# Reading a Nanobody Interface on a DUF4258 Domain, Edit by Edit

The target is a DUF4258 domain-containing protein from a Campylobacterota bacterium.

Target sequence: MIKFTRHSLERMNNRGISKEMIMLTIQYGENIKDKIILNCKIIKNILTKVNVEMKSKLLKLLDKGGITVVMADDASIITVYNCNR

Starting nanobody: QVQLQESGGGLVQAGGSLRLSCAASGSTSSIRSMGWYRQAPGKQRELVAVIFEKLTIYADSVKGRFTISRDNAKNTVYLQMDSLRPEDTAVYYCNAPAPRGYAEEYWGQGTQVTVSS

Predicted structure:
């Protein structure tokens, strides 16, 4: 089960990152080592391949410049941040 | 190249349980994550649960009541729904987006869940 640290919850709140955005990042993002990355390039690539409702959700993520989720070995989400481009 | 089929929906009384299944067929080796979404009448489709390999995450509205699991031998993802409430009434969809550089995301046709009070 994925857990949120106090630090990650503070980062989400301060940056207007919803739990749904994190869940979408985990589902659609690319896993590289301890990170799951859903950057603007990845979002743009999948926007033409999803239905209208999903496109709307992904456009909100694109407006934020994408999201990277950093995970610990115990599946805790250590931090989240907006990634650019 | 991948087909998804949801099943297990139905009518259940509040407090009851249902187990949804999402069977994948075709070229399933490229599927790394599966998600369950739901859409109530007049509302947008919302993400309910995601499984990525063995990691799971849930929407706050269902956490502690719903459990997503995966049976790789059957290429099937499950959503165990316990302590059902009338607000859980929706069409439930499974989804399997391909990794970056792969073809398209895959959606099932949906299964109706109706929770009566």
């Amino acid at each position: 089960m994925i857990k949120f640290t106090r630090h990650s919850l503070e980062r989400m709140n301060n940056r207007g990152i919803s739990k749904e955005m994190i869940m979408l990042t985990i589902q659609y993002g690319e896993n590289i080592k301890d990170k799951i990355i859903l950057n603007c390039k990845i979002i743009k690539n999948i926007l033409t391949k999803v239905n209208v409702e999903m496109k709307s959700k992904l456009l909100k993520l694109l407006d934020k410049g994408g999201i990277t989720v950093v995970m610990a070995d115990d599946a805790s989400i250590i931090t989240v941040y907006n990634c650019n481009r | 190249q991948v087909q998804l089929q949801e099943s297990g929906g139905g009518l259940v009384q509040a407090g009851g349980s249902l187990r949804l299944s999402c069977a994948a067929s075709g070229s399933t080796s490229s599927i790394r994550s599966m998600g369950w979404y739901r859409q109530a009448p007049g509302k947008q489709r919302e993400l309910v649960a995601v499984i990525f390999e063995k990691l799971t995450i849930y929407a706050d509205s269902v956490k502690g009541r719903f459990t997503i699991s995966r049976d790789n031998a059957k290429n099937t993802v499950y959503l165990q729904m316990d302590s059902l409430r009338p607000e859980d009434t929706a069409v439930y969809y499974c989804n399997a987006p391909a990794p970056r550089g792969y073809a398209e995301e895959y959606w099932g046709q949906g299964t109706q869940v109706t929770v009566s009070s």

The structures and binding effects described here are plausible, but all are computed predictions, not measurements.

## The CDR loops around Gln27 and Lys49

Round 1 combines G35D in CDR1, A59L in CDR2 and Y102V in CDR3 (numbering runs straight along each chain), and the variant scores far below the reference, here the starting nanobody. In that reference, binder Gly35 only grazes target Gln27, Ala59 only grazes target Met23, and the backbone of Tyr102 hydrogen-bonds to target Lys49. The variant has no reliable predicted placement, so its own contacts can't be read. One possible reason is that Asp35 adds bulk and charge where there was no side chain, but the edits came together and none can be singled out.

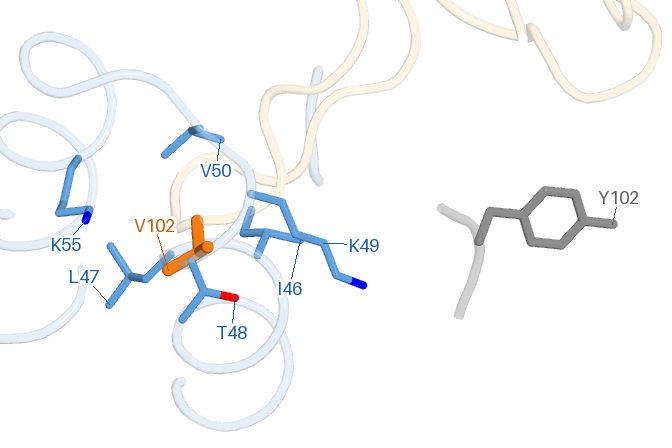
Close-up of Y102V laid onto the reference pose, with the old side chain in gray, the new one in orange, and target residues including Ile46, Leu47 and Lys49 in blue. These views use one predicted model apiece and draw its polar contacts as dashes; only those that persist from model to model count as bonds in the text.

Round 2 makes three CDR3 edits, R100G, Y102G and E105A, which together are expected to reduce affinity greatly. Binder Arg100 forms a salt bridge with target Glu30, though it also sits near the like charge of Lys41. Binder Glu105 hydrogen-bonds to target Tyr28 and packs against Val50. Again the variant's placement is uncertain. Gly100 and Ala105 can't make those polar contacts, which may explain much of the drop, though the trio doesn't show which loss matters most.

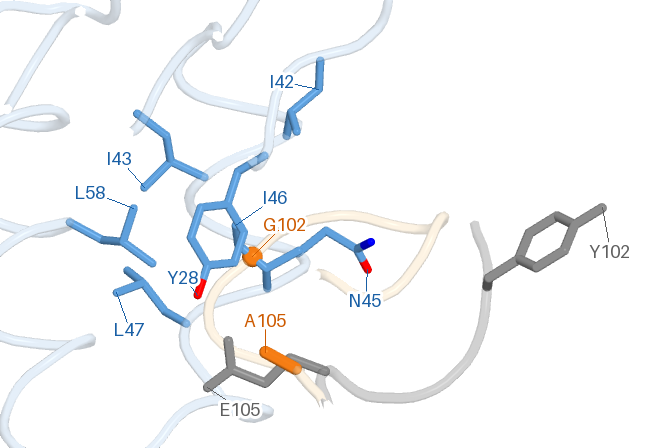
Close-up of E105A and Y102G laid onto the reference pose, with target residues including Tyr28, Asn45 and Ile46.

## CDR2 and CDR3 along the target helix

Round 3 brings together F52V and Y58L in CDR2 with P97L in CDR3, and is far inferior to the reference by the score. Phe52 packs on target Ile26 and Asn31, the backbone of Tyr58 hydrogen-bonds to Lys19, and Pro97 rests on Gln27 and Tyr28. No dependable pose emerges for the variant. Val52 is smaller than Phe and probably covers less of the target, but the other two edits may contribute just as much.

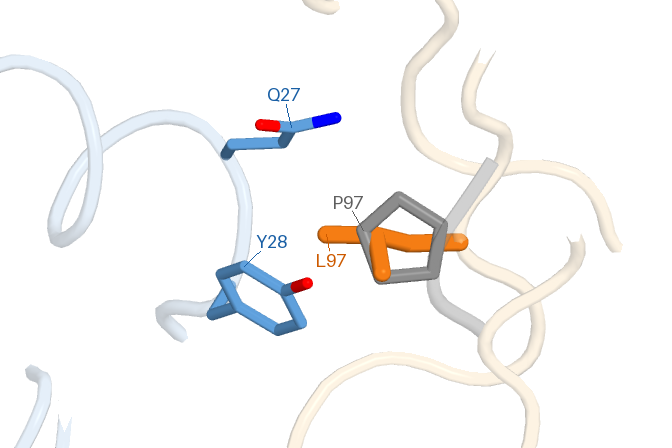
Close-up of P97L laid onto the reference pose, with target residues Gln27 and Tyr28.

Round 4 changes V50A and I57L in CDR2 and N95D in CDR3, a set predicted to be severely harmful. Val50 packs on target Met23 and Gln27, while Ile57 touches a wider nonpolar patch that includes Ile2, Phe4, Met23 and Ile26. Asn95 hydrogen-bonds to Gln27 through both its backbone and its side chain. The model can't place the variant with confidence. Asp95 swaps a neutral amide for a negative charge, which may disturb that pairing, but the round can't separate this from the other two edits.

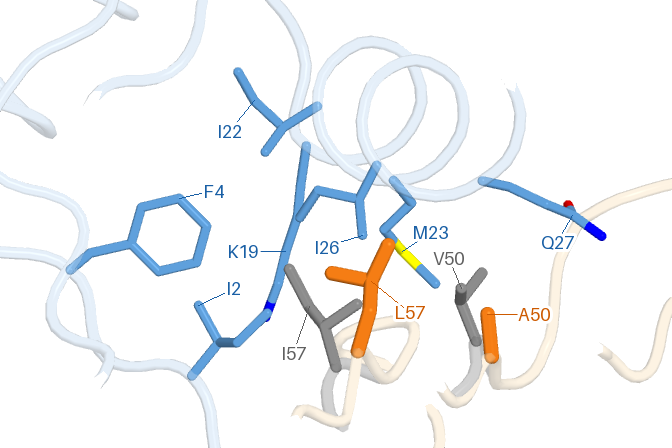
Close-up of I57L and V50A laid onto the reference pose, with target residues including Ile2, Phe4, Met23 and Ile26.

## CDR2 over Ile2, Met71 and Met23

Round 5 tests L55H alone, and it is superior to the reference by the score. Leu55 packs on target Ile2 and Met71; His55 keeps both and adds Ala75. Elsewhere, binder Lys63 now packs on target Met1, while the salt bridge between binder Arg45 and target Glu53 disappears. The broader ring of His may reach slightly more surface, though such small, mixed changes explain the gain only in part. This design becomes the new reference.

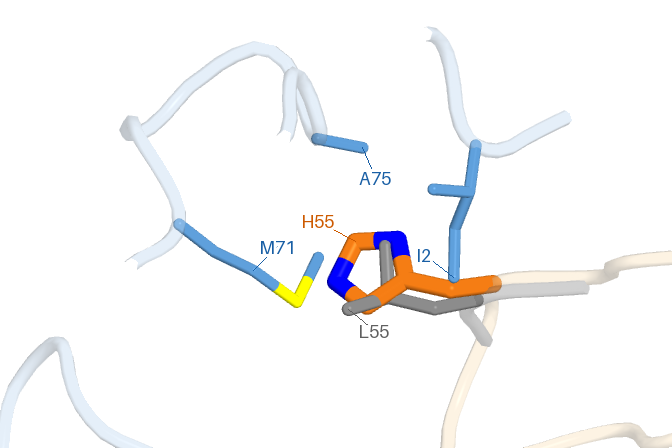
Close-up of L55H, with target residues Ile2, Met71 and Ala75.

Round 6 joins V50F and Y58S in CDR2 to R100G in CDR3, and the result scores far below the reference. Val50 still packs on target Met23 and Gln27, Tyr58 now also packs on Met1, and Arg100 keeps its salt bridge with Glu30. None of these can be traced in the variant, whose pose is unreliable. Phe50 is much bulkier than Val and may not fit its place, but the loss of Arg100 is an equally open explanation.

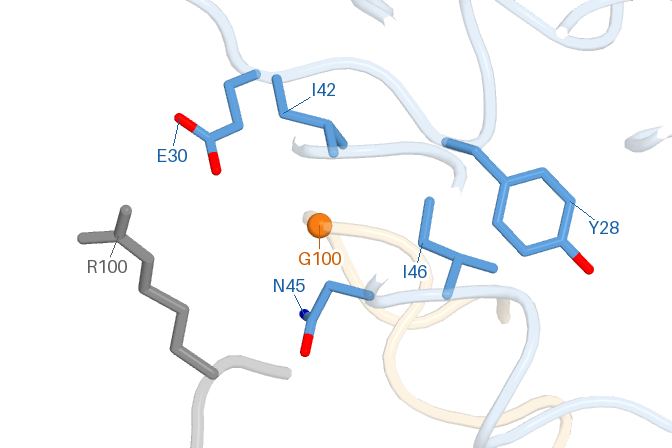
Close-up of R100G laid onto the reference pose, with target residues including Tyr28, Glu30 and Asn45.

Round 7 makes one edit, V50I, and is inferior to the reference by the score. Ile50 keeps Val50's packing on target Met23 and Gln27 and gains Ile26. Meanwhile, binder Ser33 loses both its packing on Gln27 and its side-chain hydrogen bond to that residue's backbone, and binder Ile57 lets go of Ile26. The likely reading is that the extra bulk pushes neighboring contacts aside, costing more than it adds.

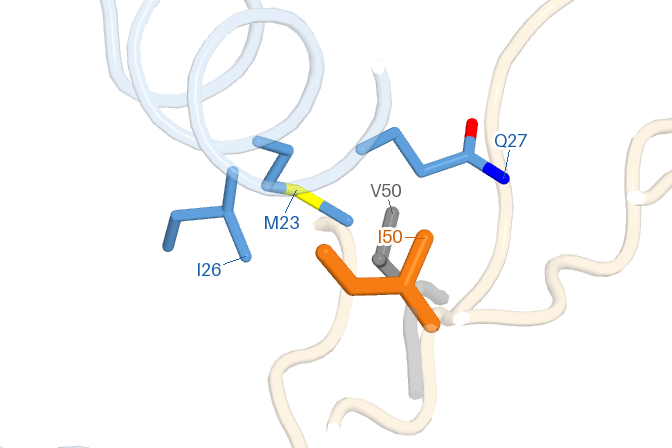
Close-up of V50I, with target residues Met23, Ile26 and Gln27.

## CDR3 beside Gln27 and Tyr28

Round 8 places P97E, R100K and G101N side by side in CDR3, and is expected to reduce affinity greatly. Pro97 packs on target Gln27 and Tyr28, Arg100 pairs with Glu30, and Gly101 has no steady contact with the target. The variant's position can't be trusted. Since Lys100 keeps the positive charge, lost charge at that position can't be the reason; a charged Glu97 in place of a nonpolar ring is one candidate.

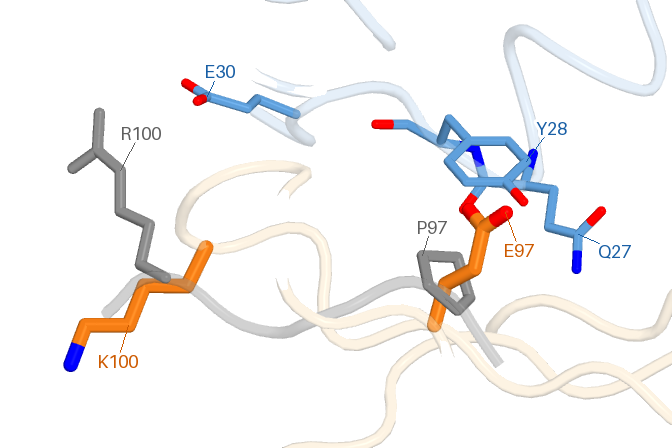
Close-up of P97E and R100K laid onto the reference pose, with target residues Gln27, Tyr28 and Glu30.

Round 9 pairs Y58F and A59S in CDR2 with P97I in CDR3, and is far inferior to the reference by the score. Phe58 lacks Tyr's hydroxyl, but the hydrogen bond to target Lys19 comes from the backbone, so that loss need not matter. Ile97 is nonpolar like Pro97, yet lacks its compact, rigid ring, which may be what suits Gln27 and Tyr28. With no firm pose and three edits at once, this remains a suspicion.

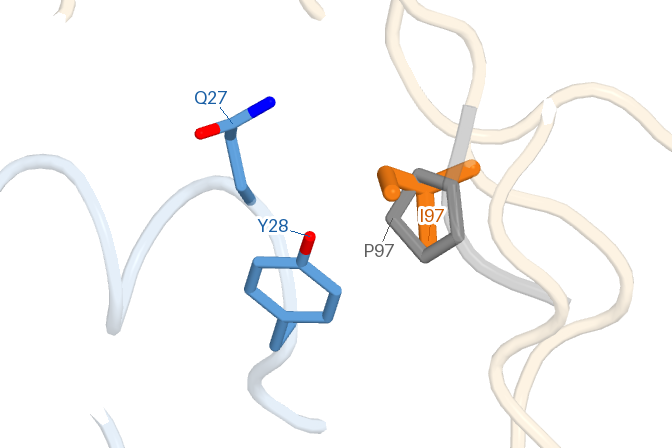
Close-up of P97I, with target residues Gln27 and Tyr28.

Round 10 carries N95Y by itself, and this single edit is predicted to be severely harmful. In the reference, the side chain of Asn95 hydrogen-bonds to target Gln27 and Tyr28. Tyr95 is far larger, so it probably can't occupy the same space, and the model finds no convincing placement for the variant. Here the drop belongs to position 95 alone.

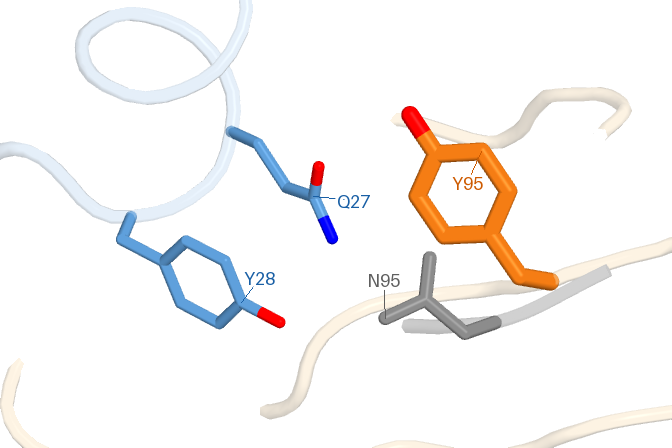
Close-up of N95Y, with target residues Gln27 and Tyr28.

Round 11 isolates P97E, which scores far below the reference without any companion edit. Pro97's packing on target Gln27 and Tyr28 has no readable counterpart in the variant. Glu is charged and flexible where Pro is nonpolar and rigid, a poor exchange for a packing contact. The edit is thus damaging on its own, whatever the others in Round 8 contributed.

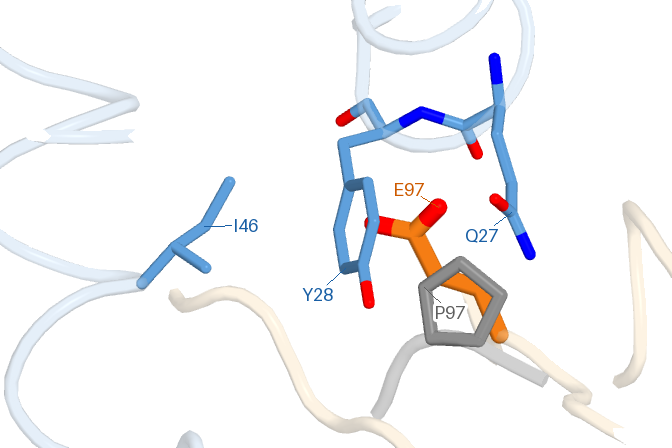
Close-up of P97E laid onto the reference pose, with target residues Gln27, Tyr28 and Ile46.

## The stretch from Ile26 to Asn31

Round 12 combines F52R in CDR2 with P99Y and Y102G in CDR3, and is far superior to the reference by the score. Phe52 packed on target Ile26, Asn31 and Ile36. Arg52 still packs on Ile26, and its side chain hydrogen-bonds to Asn31 and to the backbone of Ile26 and Gly29. Pro99 had no steady contact, whereas Tyr99 packs on target Tyr28, reaches the backbone of Gln27 with a side-chain hydrogen bond, and bonds to Lys49 through its own backbone. Gly102 merely grazes Lys49. The Arg45 salt bridge with Glu53 also returns, while Asn95 loses its bond to Tyr28. A likely reason for the gain is that Arg52 and Tyr99 offer polar groups that Phe and Pro lack, though their shares can't be separated. The next rounds build on this design.

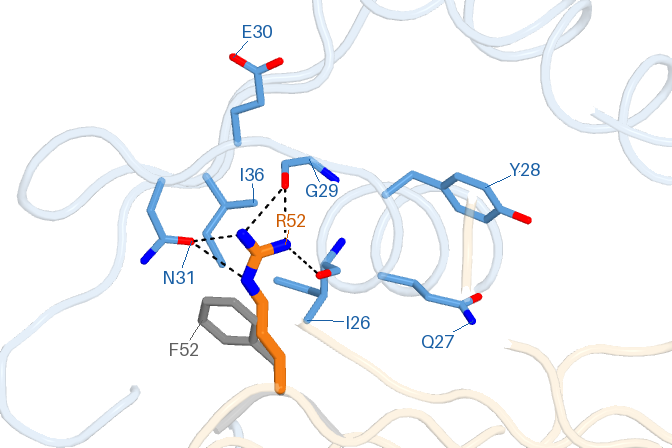
Close-up of F52R, with target residues including Ile26, Gly29, Asn31 and Ile36.

Round 13 tries H55L, which is predicted to be harmless, scoring about level with the reference. Leu55 packs on the same target residues as His55: Ile2, Met71 and Ala75. Elsewhere, Val50 gains Ile26 and binder Gln39 loses its hydrogen bond to Glu53. Either side chain seems to serve in this context, and the contacts don't show why His helped earlier. The reference stays as it was.

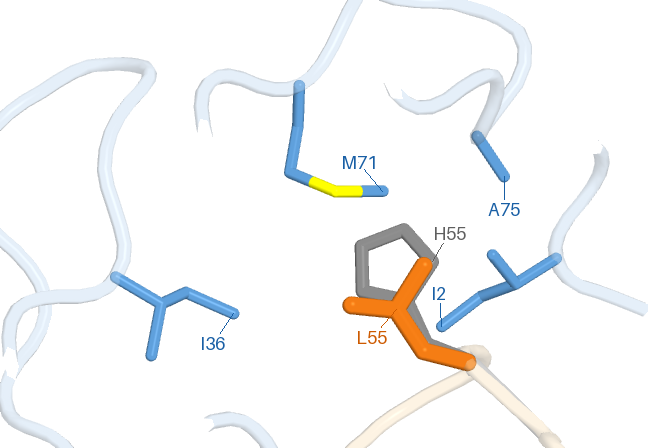
Close-up of H55L, with target residues Ile2, Ile36, Met71 and Ala75.

Round 14 returns to position 97 with P97Q alone, and is expected to reduce affinity greatly. Gln is uncharged, so charge can't be the whole problem here. It is, however, polar and flexible, unlike the ring that packs on target Gln27 and Tyr28, and the variant has no trustworthy pose.

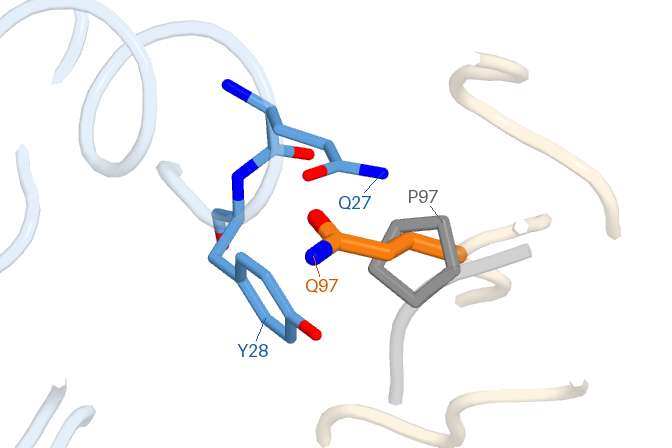
Close-up of P97Q laid onto the reference pose, with target residues Gln27 and Tyr28.

Round 15 links G35D in CDR1 to Y99F and G102S in CDR3, and scores far below the reference. Phe99 has no hydroxyl, so it can't repeat Tyr99's side-chain hydrogen bond to the backbone of target Gln27. That is a plausible cost, but Asp35 and Ser102 arrive with it, and the variant's placement is too uncertain to divide the blame.

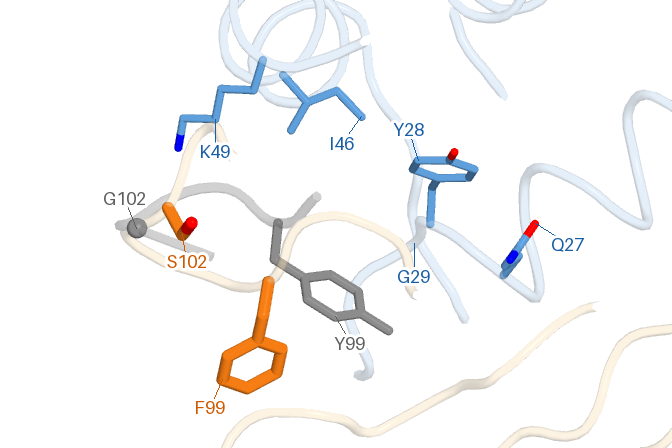
Close-up of Y99F and G102S laid onto the reference pose, with target residues including Gln27, Tyr28 and Lys49.

## The interface rim and the center of CDR3

Round 16 changes R32N in CDR1, and the score hardly moves, so the edit is predicted to be harmless. Arg32 only grazes target Gly29 and Glu30, and Asn32 has no steady contact. Asn95 regains its hydrogen bond to Tyr28, while Tyr99 stops packing on that residue. With so little resting on Arg32, little is probably lost. The edit isn't carried forward.

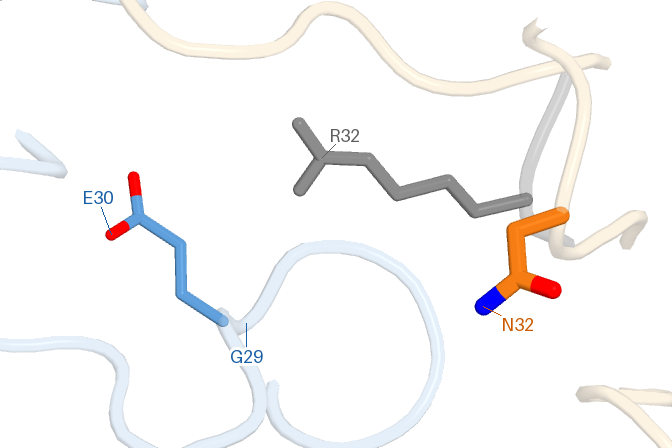
Close-up of R32N, with target residues Gly29 and Glu30.

Round 17 groups I57L and A59G in CDR2 with E105H in CDR3, and is far inferior to the reference by the score. Leu57 packs on the same residues as Ile57, and Gly59 grazes Met23 just as Ala59 did. The clear change is at 105: Glu hydrogen-bonds to target Tyr28 and to the backbone of Asn51 and packs on Val50, whereas His only brushes Lys49. Losing Glu's polar contacts is the likeliest reason, though not an isolated one.

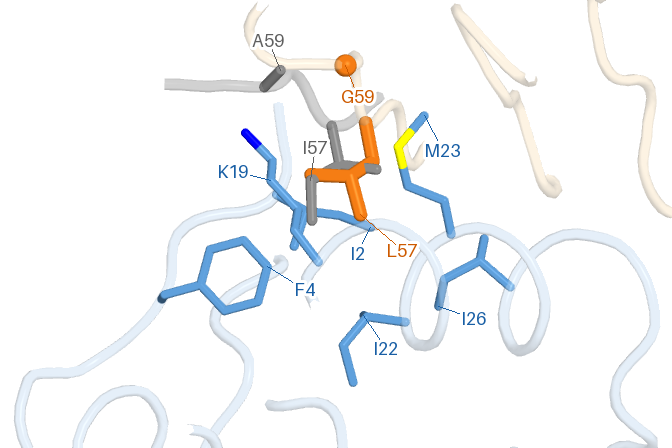
Close-up of I57L and A59G, with target residues including Ile2, Phe4, Lys19 and Met23.

Round 18 puts H55L and Y58V in CDR2 together with Y99R in CDR3, and is superior to the reference by the score. Leu55 keeps the packing of His55. Val58 gives up Tyr58's packing on target Met1 but retains the backbone hydrogen bond to Lys19. Arg99 loses Tyr99's packing on Tyr28, yet its side chain hydrogen-bonds to the backbone of Gln27, Tyr28 and Gly29, and its own backbone still bonds to Lys49. Arg's long polar side chain may account for the gain, but Val58's share is unknown. This design is carried forward.

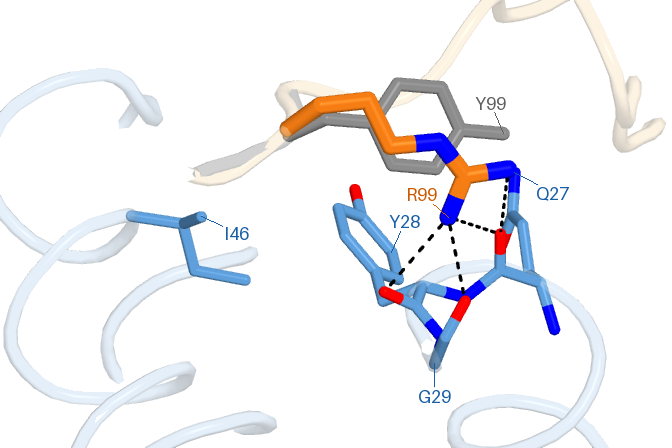
Close-up of Y99R, with target residues Gln27, Tyr28, Gly29 and Ile46.

## The complete interface

The design from Round 18 is the overall best, and it scores far above the starting nanobody. It differs from the start by F52R, Y58V, P99R and Y102G, with Leu restored at position 55.

Best design: QVQLQESGGGLVQAGGSLRLSCAASGSTSSIRSMGWYRQAPGKQRELVAVIREKLTIVADSVKGRFTISRDNAKNTVYLQMDSLRPEDTAVYYCNAPARRGGAEEYWGQGTQVTVSS

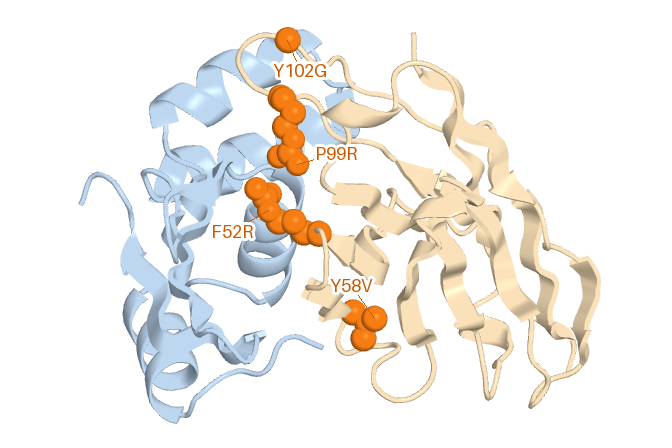
The whole final complex, with the target in pale blue, the binder in pale orange, and the side chains that differ from the start as orange spheres.

## What this target wants from a binder

The predictions favor long, polar side chains at binder positions 52 and 99, where Arg can hydrogen-bond to the exposed backbone between target Ile26 and Gly29. The evidence comes from combined edits, so each position's share is uncertain.

Beside Gln27 and Tyr28, Pro97 is best kept: Glu and Gln each fail alone, and Leu and Ile fail in company. Asn95 should also stay, since Tyr alone is badly predicted and Asp fares no better within a group. At position 50, Val suits the space near Met23; Ile is worse alone, and Ala and Phe both appear in failed sets.

Keeping Arg100 opposite Glu30 and Glu105 near Tyr28 looks prudent, as every set that replaced either one scored far lower, though neither was tested alone. The same caution covers Gly35, Ile57 and Ala59.

Position 55 needs a side chain that packs on Ile2, Met71 and Ala75, and either Leu or His will do. Position 58 tolerates Val, at least in the best design, and Arg32 appears dispensable. Above all, avoid trading a snug contact around Gln27 for bulk or charge.